# Nanobody mutations at the loop, helix and strand surface of a DUF4440 protein

A loop glutamate, met by both framework and CDR side chains of the starting nanobody, was the most distinctive residue of the site. The target was a DUF4440 domain-containing protein from Acidobacteriota, and the site extended from this loop across a phenylalanine-bearing helix to neighboring strands. All structures and binding outcomes described here were predicted by computation, and none was measured.

Target sequence: MRKRIASVCVLAVLLACRADNPEAQVRKAFEACRVAVEAGDATAAMAPLDPAFRGPEGMDRATARFFLMGTFRQGKVGVTEVRNEVAVQGSEAIQAVDLILTSHGGGLLPQDATQRSFRLTWRKRQGEWLLQSVQSL

Starting nanobody: EVQLVESGGGLVQAGGSLGLSCSASGLISDSTMMGWYRQAPGKQREFVARIISSGHTSYADTVKGRFTISRDNAKNTVYLQMNSLKPEDTAVYYCSSRESLTRRYWGQGTLVTVSS

Predicted structure:
């Protein structure tokens, strides 16, 4: 009885460790980026970007960093998910998000808000999901 | 608050060159991104080139090697030198400044026509 209960508990722990399927891994990487943006942490927000990252309008890593730092200097940014769909195929994933982006000029209430839709392309490299591209829809 | 005025558009033969300029007035900060976009008839506006205050530049793949963006910080002016022009470069060219996630300004555009 106890030996078989212990084996079930070990299996349950192993299954919990494997509960991060590829889709969950991509969603976790995106959430870390979203949280970093709301914290005003450009370094953390940039962490998942592939070295060859391409964003909207020809954005690369240097431009993305510049844009984030400039945006954070003007106030806090809110990122609210309206829709977040993820499809994984092998080492690639496509994510479609609808976001409400808010800007706060130092107050508690947002001064500006805009709704944006994006297609994110992720690629898994050496066990990590890296953001390869962001396209405006 | 920011006003952008493009100039230098016109008619040019394929293989030729043309220089565009964009004068910016109003409040421009060191975090402002300046760029060029274009819109051909019946197509969506597309990115052409961007420059940030550090001097870092970015180009659309379709113009890389042929176009050069530059800026004169003292004059608040951004330039687009277009070489080896092709008929598919025909478009209205717009200057843009972006200061943040939500703050962006556009010029009224200048027409470039490249004849074959």

Residues are numbered sequentially along each chain, without an antibody numbering scheme. In the starting model, binder Y37, F47, R50 and R104 surrounded the glutamate, target E57. Binder M33, I52 and S53 lay against target F66, while CDR3 reached target F67, T71 and Q74. Each mutant was made from, and compared with, the best design up to that point, called the incumbent.

## The aromatic face of the helix

I52->Y + T57->I + R98->L caused a large decrease in predicted affinity. In the incumbent, binder I52 of CDR2 rested on target F66 and binder R98 of CDR3 on target F67, while binder T57 had no consistent partner. The mutant could not be placed reliably on the target. Disturbing both phenylalanine contacts may have been costly, but the effects of the mutations could not be separated.

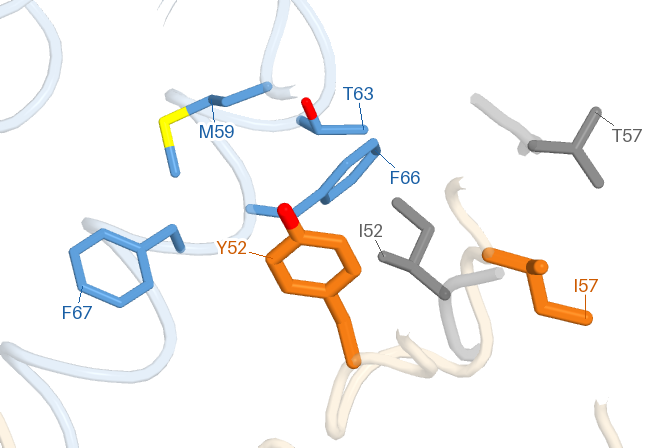
I52->Y and T57->I are shown near target M59, T63, F66 and F67, with old side chains in gray, new ones in orange and target residues in blue. These views use one predicted model apiece and draw its polar contacts as dashes; the description keeps to bonds found in a majority of the models.

T32->M, in CDR1, left predicted affinity essentially unchanged. Threonine only grazed target F66, and the longer methionine did the same, so its added hydrophobic surface apparently found little use. Elsewhere, binder T102 gained packing against target L101 and T114 without net benefit. The starting design remained the incumbent.

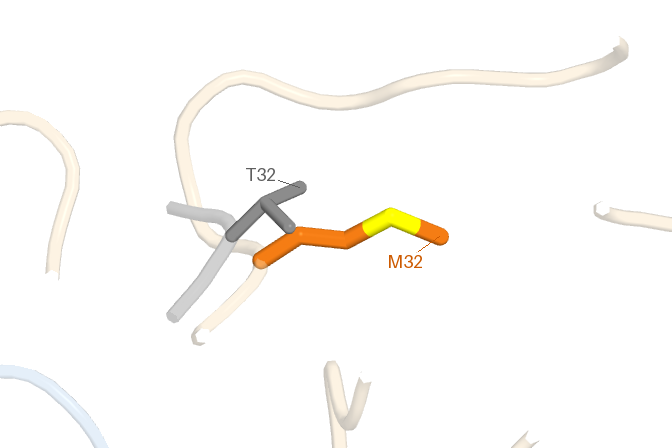
T32->M is shown with no target residue near enough to be drawn.

T32->A increased predicted affinity and was carried forward. Alanine made no persistent contact itself, but other residues shifted. Binder M33 exchanged target F66 for M59, and binder R50 gained a salt bridge to target D60 and packing against G58. Binder Y37 and R50 lost their hydrogen bonds to target E57. Since methionine had been neutral, a small side chain may have helped indirectly, by letting this face settle differently on the target loop.

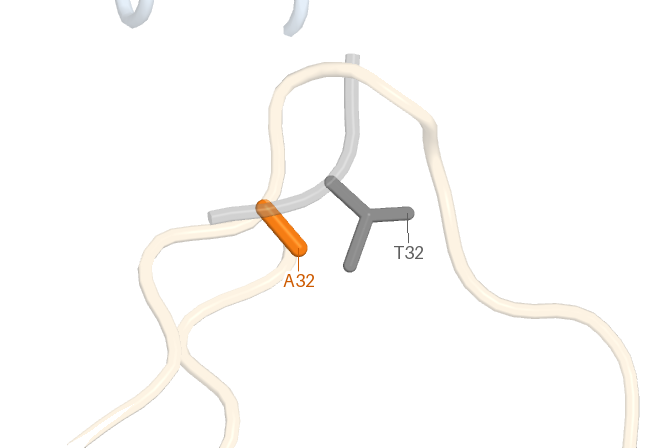
T32->A is shown alone, as no target residue lies within drawing distance.

## CDR3 arginines and their acidic partners

The R104->Q mutant was expected to bind about as well as the incumbent and was not retained. Binder R104 had packed against target E57 and formed a salt bridge with it, whereas glutamine made only marginal contact. That ion pair seemed dispensable, perhaps because binder R98 also offered a positive charge to the same glutamate.

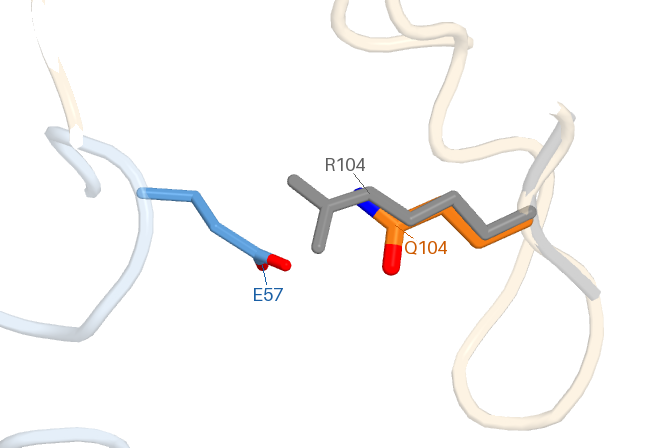
R104->Q is shown beside target E57.

At the adjacent position, R103->L was computed to be strongly unfavorable. In the incumbent, binder R103 formed a hydrogen bond with target Q74 and a salt bridge with target D112. Leucine could supply neither and had no lasting contact with the target, and binder R50 also lost a hydrogen bond to target T63. A hydrophobic side chain appeared poorly suited to this polar, acidic patch.

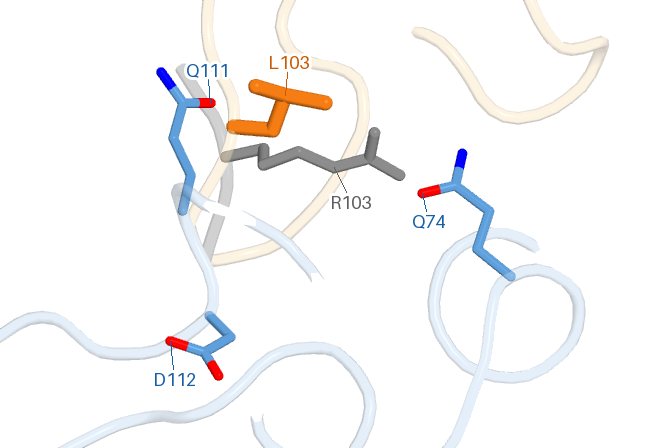
R103->L is shown with target Q74, Q111 and D112.

## The helix and adjoining strands

The S31->Y + S58->R + E99->Y mutant was expected to be a much weaker binder. In CDR1, tyrosine extended the serine's contact with target F66 to M69, G70 and R73. In CDR3, the other tyrosine kept the backbone hydrogen bond to target Q74 and added packing there. Binder R58 preserved the serine's contacts with target G58 but brought a positive charge near target R54. Repulsion or crowding may have outweighed the added packing, although no mutation was tested alone.

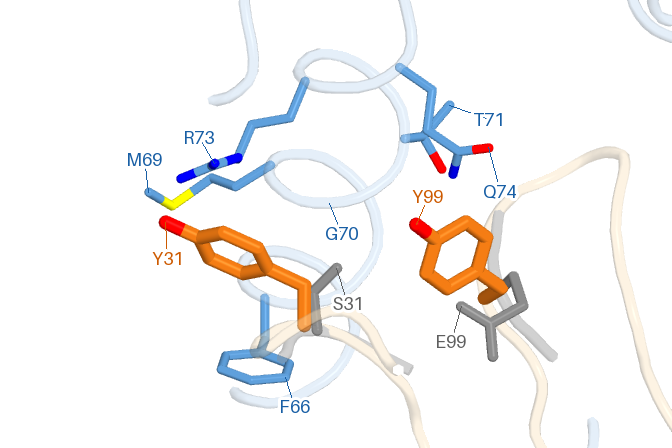
S31->Y and E99->Y are shown along target F66, M69, G70, T71, R73 and Q74.

Predicted affinity fell sharply with R98->Y + E99->I + T102->I, all in CDR3. Binder Y98 still touched target F67 but lacked the arginine's salt bridge and packing with target E57. Binder I99 lay against target Q74 without the former backbone hydrogen bond, and binder I102 added target T114 to its existing strand contacts. Binder F47 and R50 also lost contact with target G58. Together, the mutations traded polar CDR3 interactions for packing, which plausibly contributed to the loss.

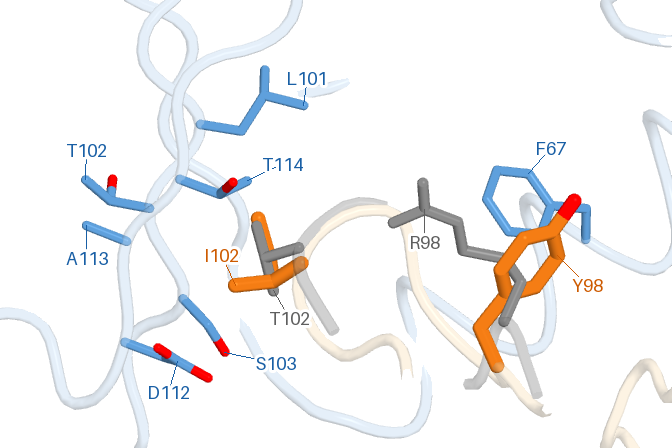
T102->I and R98->Y are shown with target F67, L101, T102, S103, D112 and T114.

The conservative mutation L101->I decreased predicted affinity. Binder L101 sat against target F67 and T71, with a backbone hydrogen bond to the latter. Isoleucine kept these contacts and also reached target V77 and target L101, so the local contacts did not explain the result. Its branching near the backbone may have shifted the nanobody, since binder S31 lost its packing against target F66, and binder F47 and R50 lost theirs against target G58.

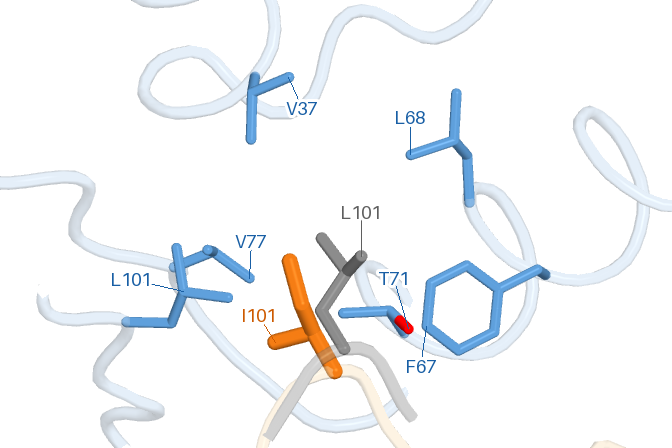
Binder L101->I is shown among target V37, F67, L68, T71, V77 and L101.

D30->N, in CDR1, was computed to be unfavorable. Binder D30 had formed a salt bridge with target R73, whereas asparagine merely brushed target F66. The more distant salt bridge between binder R50 and target D60 disappeared as well. Because aspartate and asparagine are nearly the same size, the negative charge was probably what mattered.

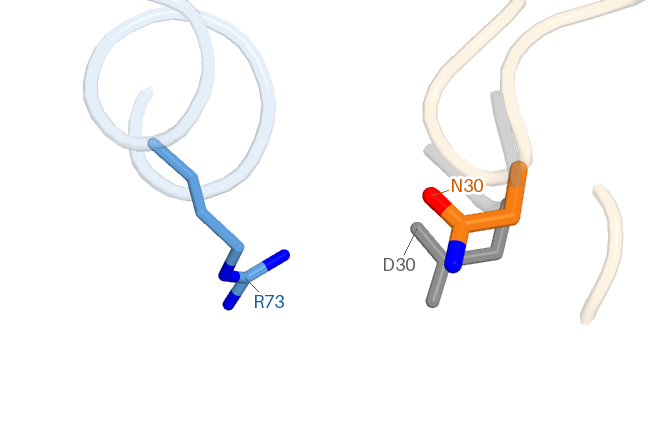
D30->N is shown next to target R73.

S100->V produced a large drop in predicted affinity. The CDR3 serine had been in contact with target T71, and the mutant yielded no dependable model of the complex. Valine is bulkier and lacks a hydroxyl group, so it may have fitted poorly where the loop approached the helix.

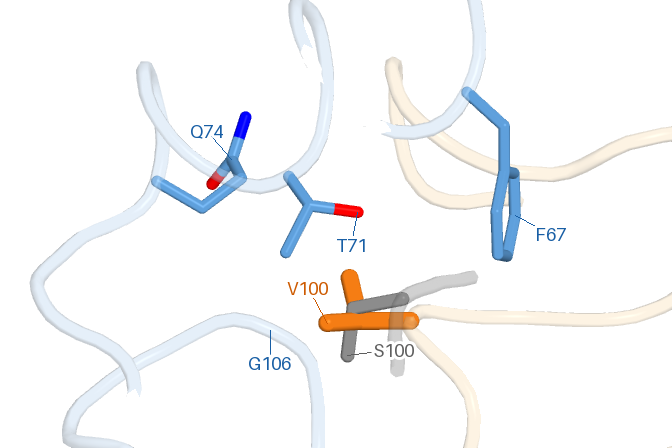
S100->V is shown with target F67, T71, Q74 and G106.

S31->T + E99->N + S100->M was computed to be highly unfavorable. The original binder residues had contacted target F66, Q74 and T71, respectively, but the mutant's binding arrangement was too uncertain to assign new contacts. Taken with the valine result, this was consistent with limited room at binder position 100, although the other two mutations could also have contributed.

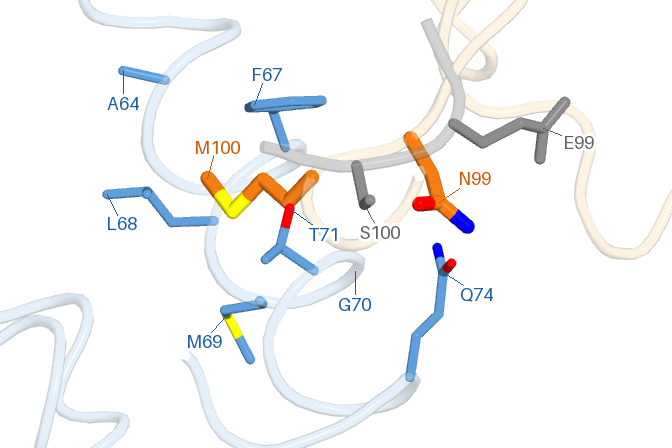
S100->M and E99->N are shown superimposed on the earlier design's pose, near target F67, L68, G70, T71 and Q74.

## The acidic loop and other charged patches

The S58->A mutant was expected to be a stronger binder and became the incumbent. The CDR2 serine had packed against target G58 and hydrogen-bonded to its backbone. Alanine kept only the packing, and no other contacts changed, so the gain had no obvious structural cause. One possibility was that the hydrogen bond had not repaid the cost of removing water from the hydroxyl group.

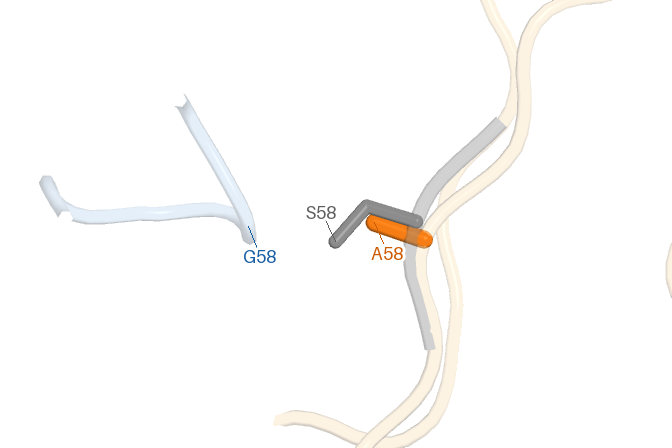
S58->A is shown against target G58.

Predicted affinity increased with S29->D + S53->M + R104->K, and all three mutations were carried forward. Binder S29 had only skimmed target Q74, whereas aspartate packed against it and formed a salt bridge with target R73. Binder M53 lost the serine's faint contact with target F66, and binder K104 preserved the salt bridge to target E57. The new ion pair was a plausible source of the gain, in keeping with the D30->N result, but its effect was not isolated.

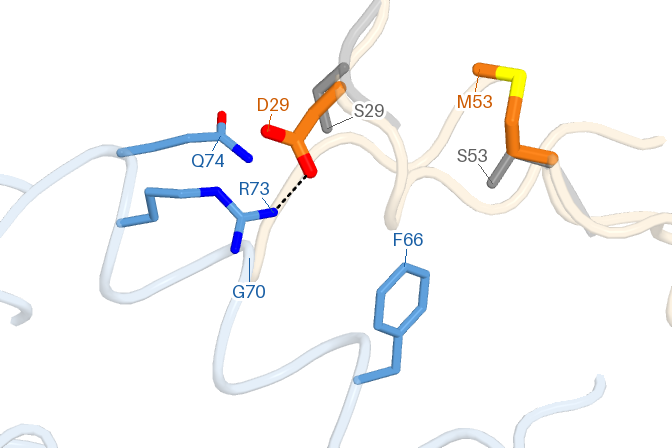
S29->D and S53->M are shown with target F66, G70, R73 and Q74.

With S31->I + R98->E + L101->Y, the nanobody was expected to be a far weaker binder. In the incumbent, binder S31 touched target F66, binder R98 spanned target E57 and F67, and binder L101 lay against target F67 and T71, with backbone hydrogen bonds to target T71 and R116. No convincing complex emerged for the mutant. Glutamate could have repelled target E57 and tyrosine could have crowded the helix, but neither explanation could be confirmed.

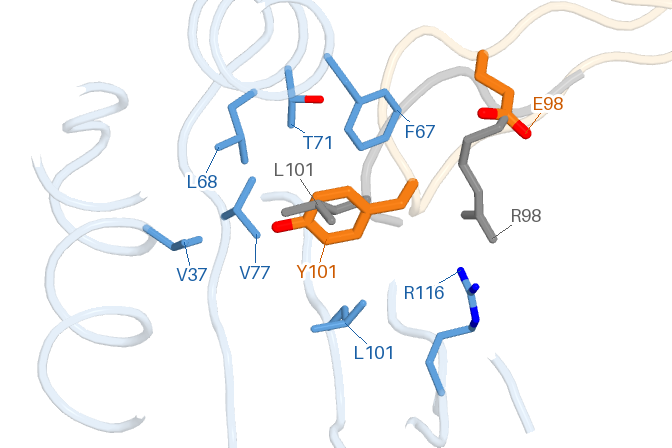
Binder L101->Y and R98->E are shown among target V37, F67, L68, T71, V77, L101 and R116.

R50->H, in CDR2, greatly decreased predicted affinity. Arginine had formed a salt bridge with target D60 and a hydrogen bond to the backbone of target G58. Histidine lost both, bonding instead to the backbone of target E57 while resting against target G58 and T63. Binder M33 also lost contact with target F67. The shorter, mostly neutral histidine probably lacked the reach and charge that suited this acidic loop.

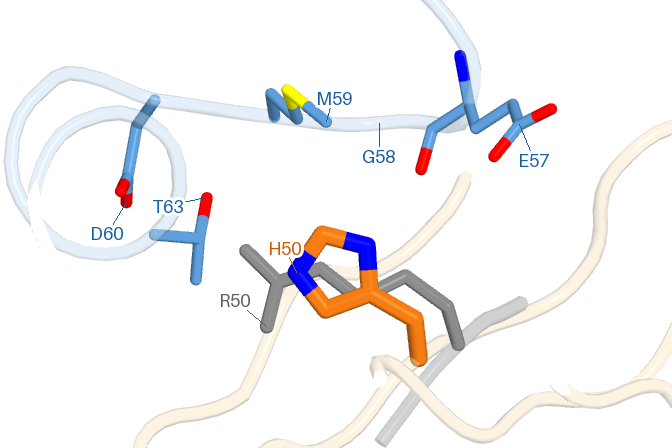
R50->H is shown beside target E57, G58, M59, D60 and T63.

R103->K was computed to be roughly neutral, and the incumbent was kept. Lysine still lay against target D112, but lacked the arginine's salt bridge to it and the hydrogen bond to target Q74. Given the large predicted loss with leucine, a long, positively charged side chain near target D112 seemed to matter more than either specific bond.

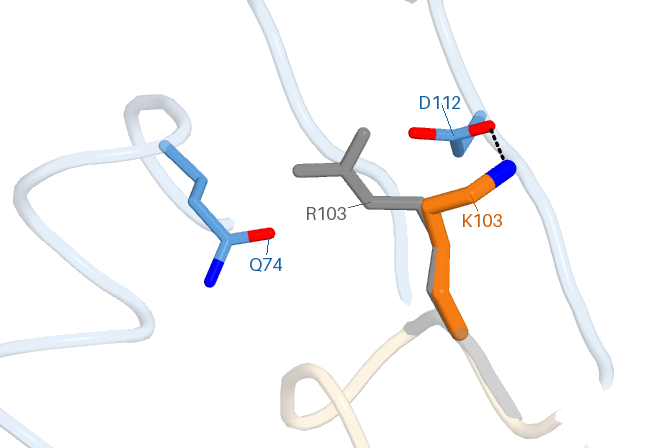
R103->K is shown with target Q74 and D112.

## The interface as a whole

The best design carried S29->D + T32->A + S53->M + S58->A + R104->K. It was expected to be a much stronger binder than the starting nanobody, and its interface was modelled with confidence.

Final nanobody: EVQLVESGGGLVQAGGSLGLSCSASGLIDDSAMMGWYRQAPGKQREFVARIIMSGHTAYADTVKGRFTISRDNAKNTVYLQMNSLKPEDTAVYYCSSRESLTRKYWGQGTLVTVSS

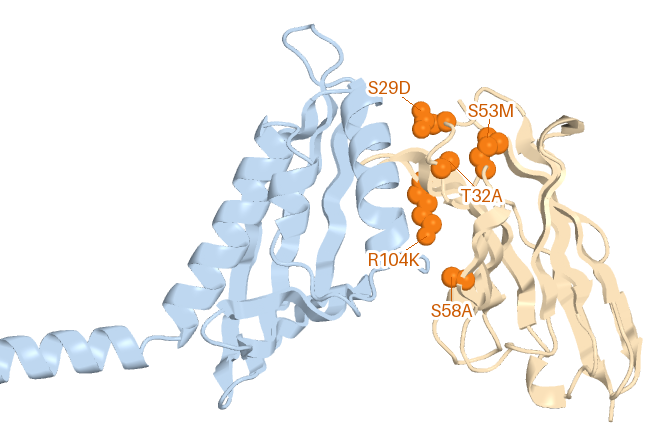
The whole final complex is shown with the target in pale blue, the binder in pale orange and the side chains that differ from the start as orange spheres.

The predictions favored complementary charges around a closely fitted helix contact. On the binder, this meant arginine at position 50 for target D60 and the G58 backbone, arginine or lysine at 103 beside target D112, and aspartate at 30, and possibly 29, facing target R73. Binder S100 and L101 were preferred against target T71, with the leucine also covering target F67. Binder Y37, F47 and R98 flanked target E57, though none was varied alone. Alanine was favored at binder positions 32 and 58, while 104 tolerated the loss of its charge.

The predictions disfavored removing the charge at binder positions 30, 50 or 103, and placing beta-branched side chains at 100 or 101. Combinations that replaced binder R98 or introduced tyrosines along the helix also fared poorly. Added hydrophobic contact did not by itself raise predicted affinity for this target, which favored matched charges and side chains that preserved the fit against its helix and loop.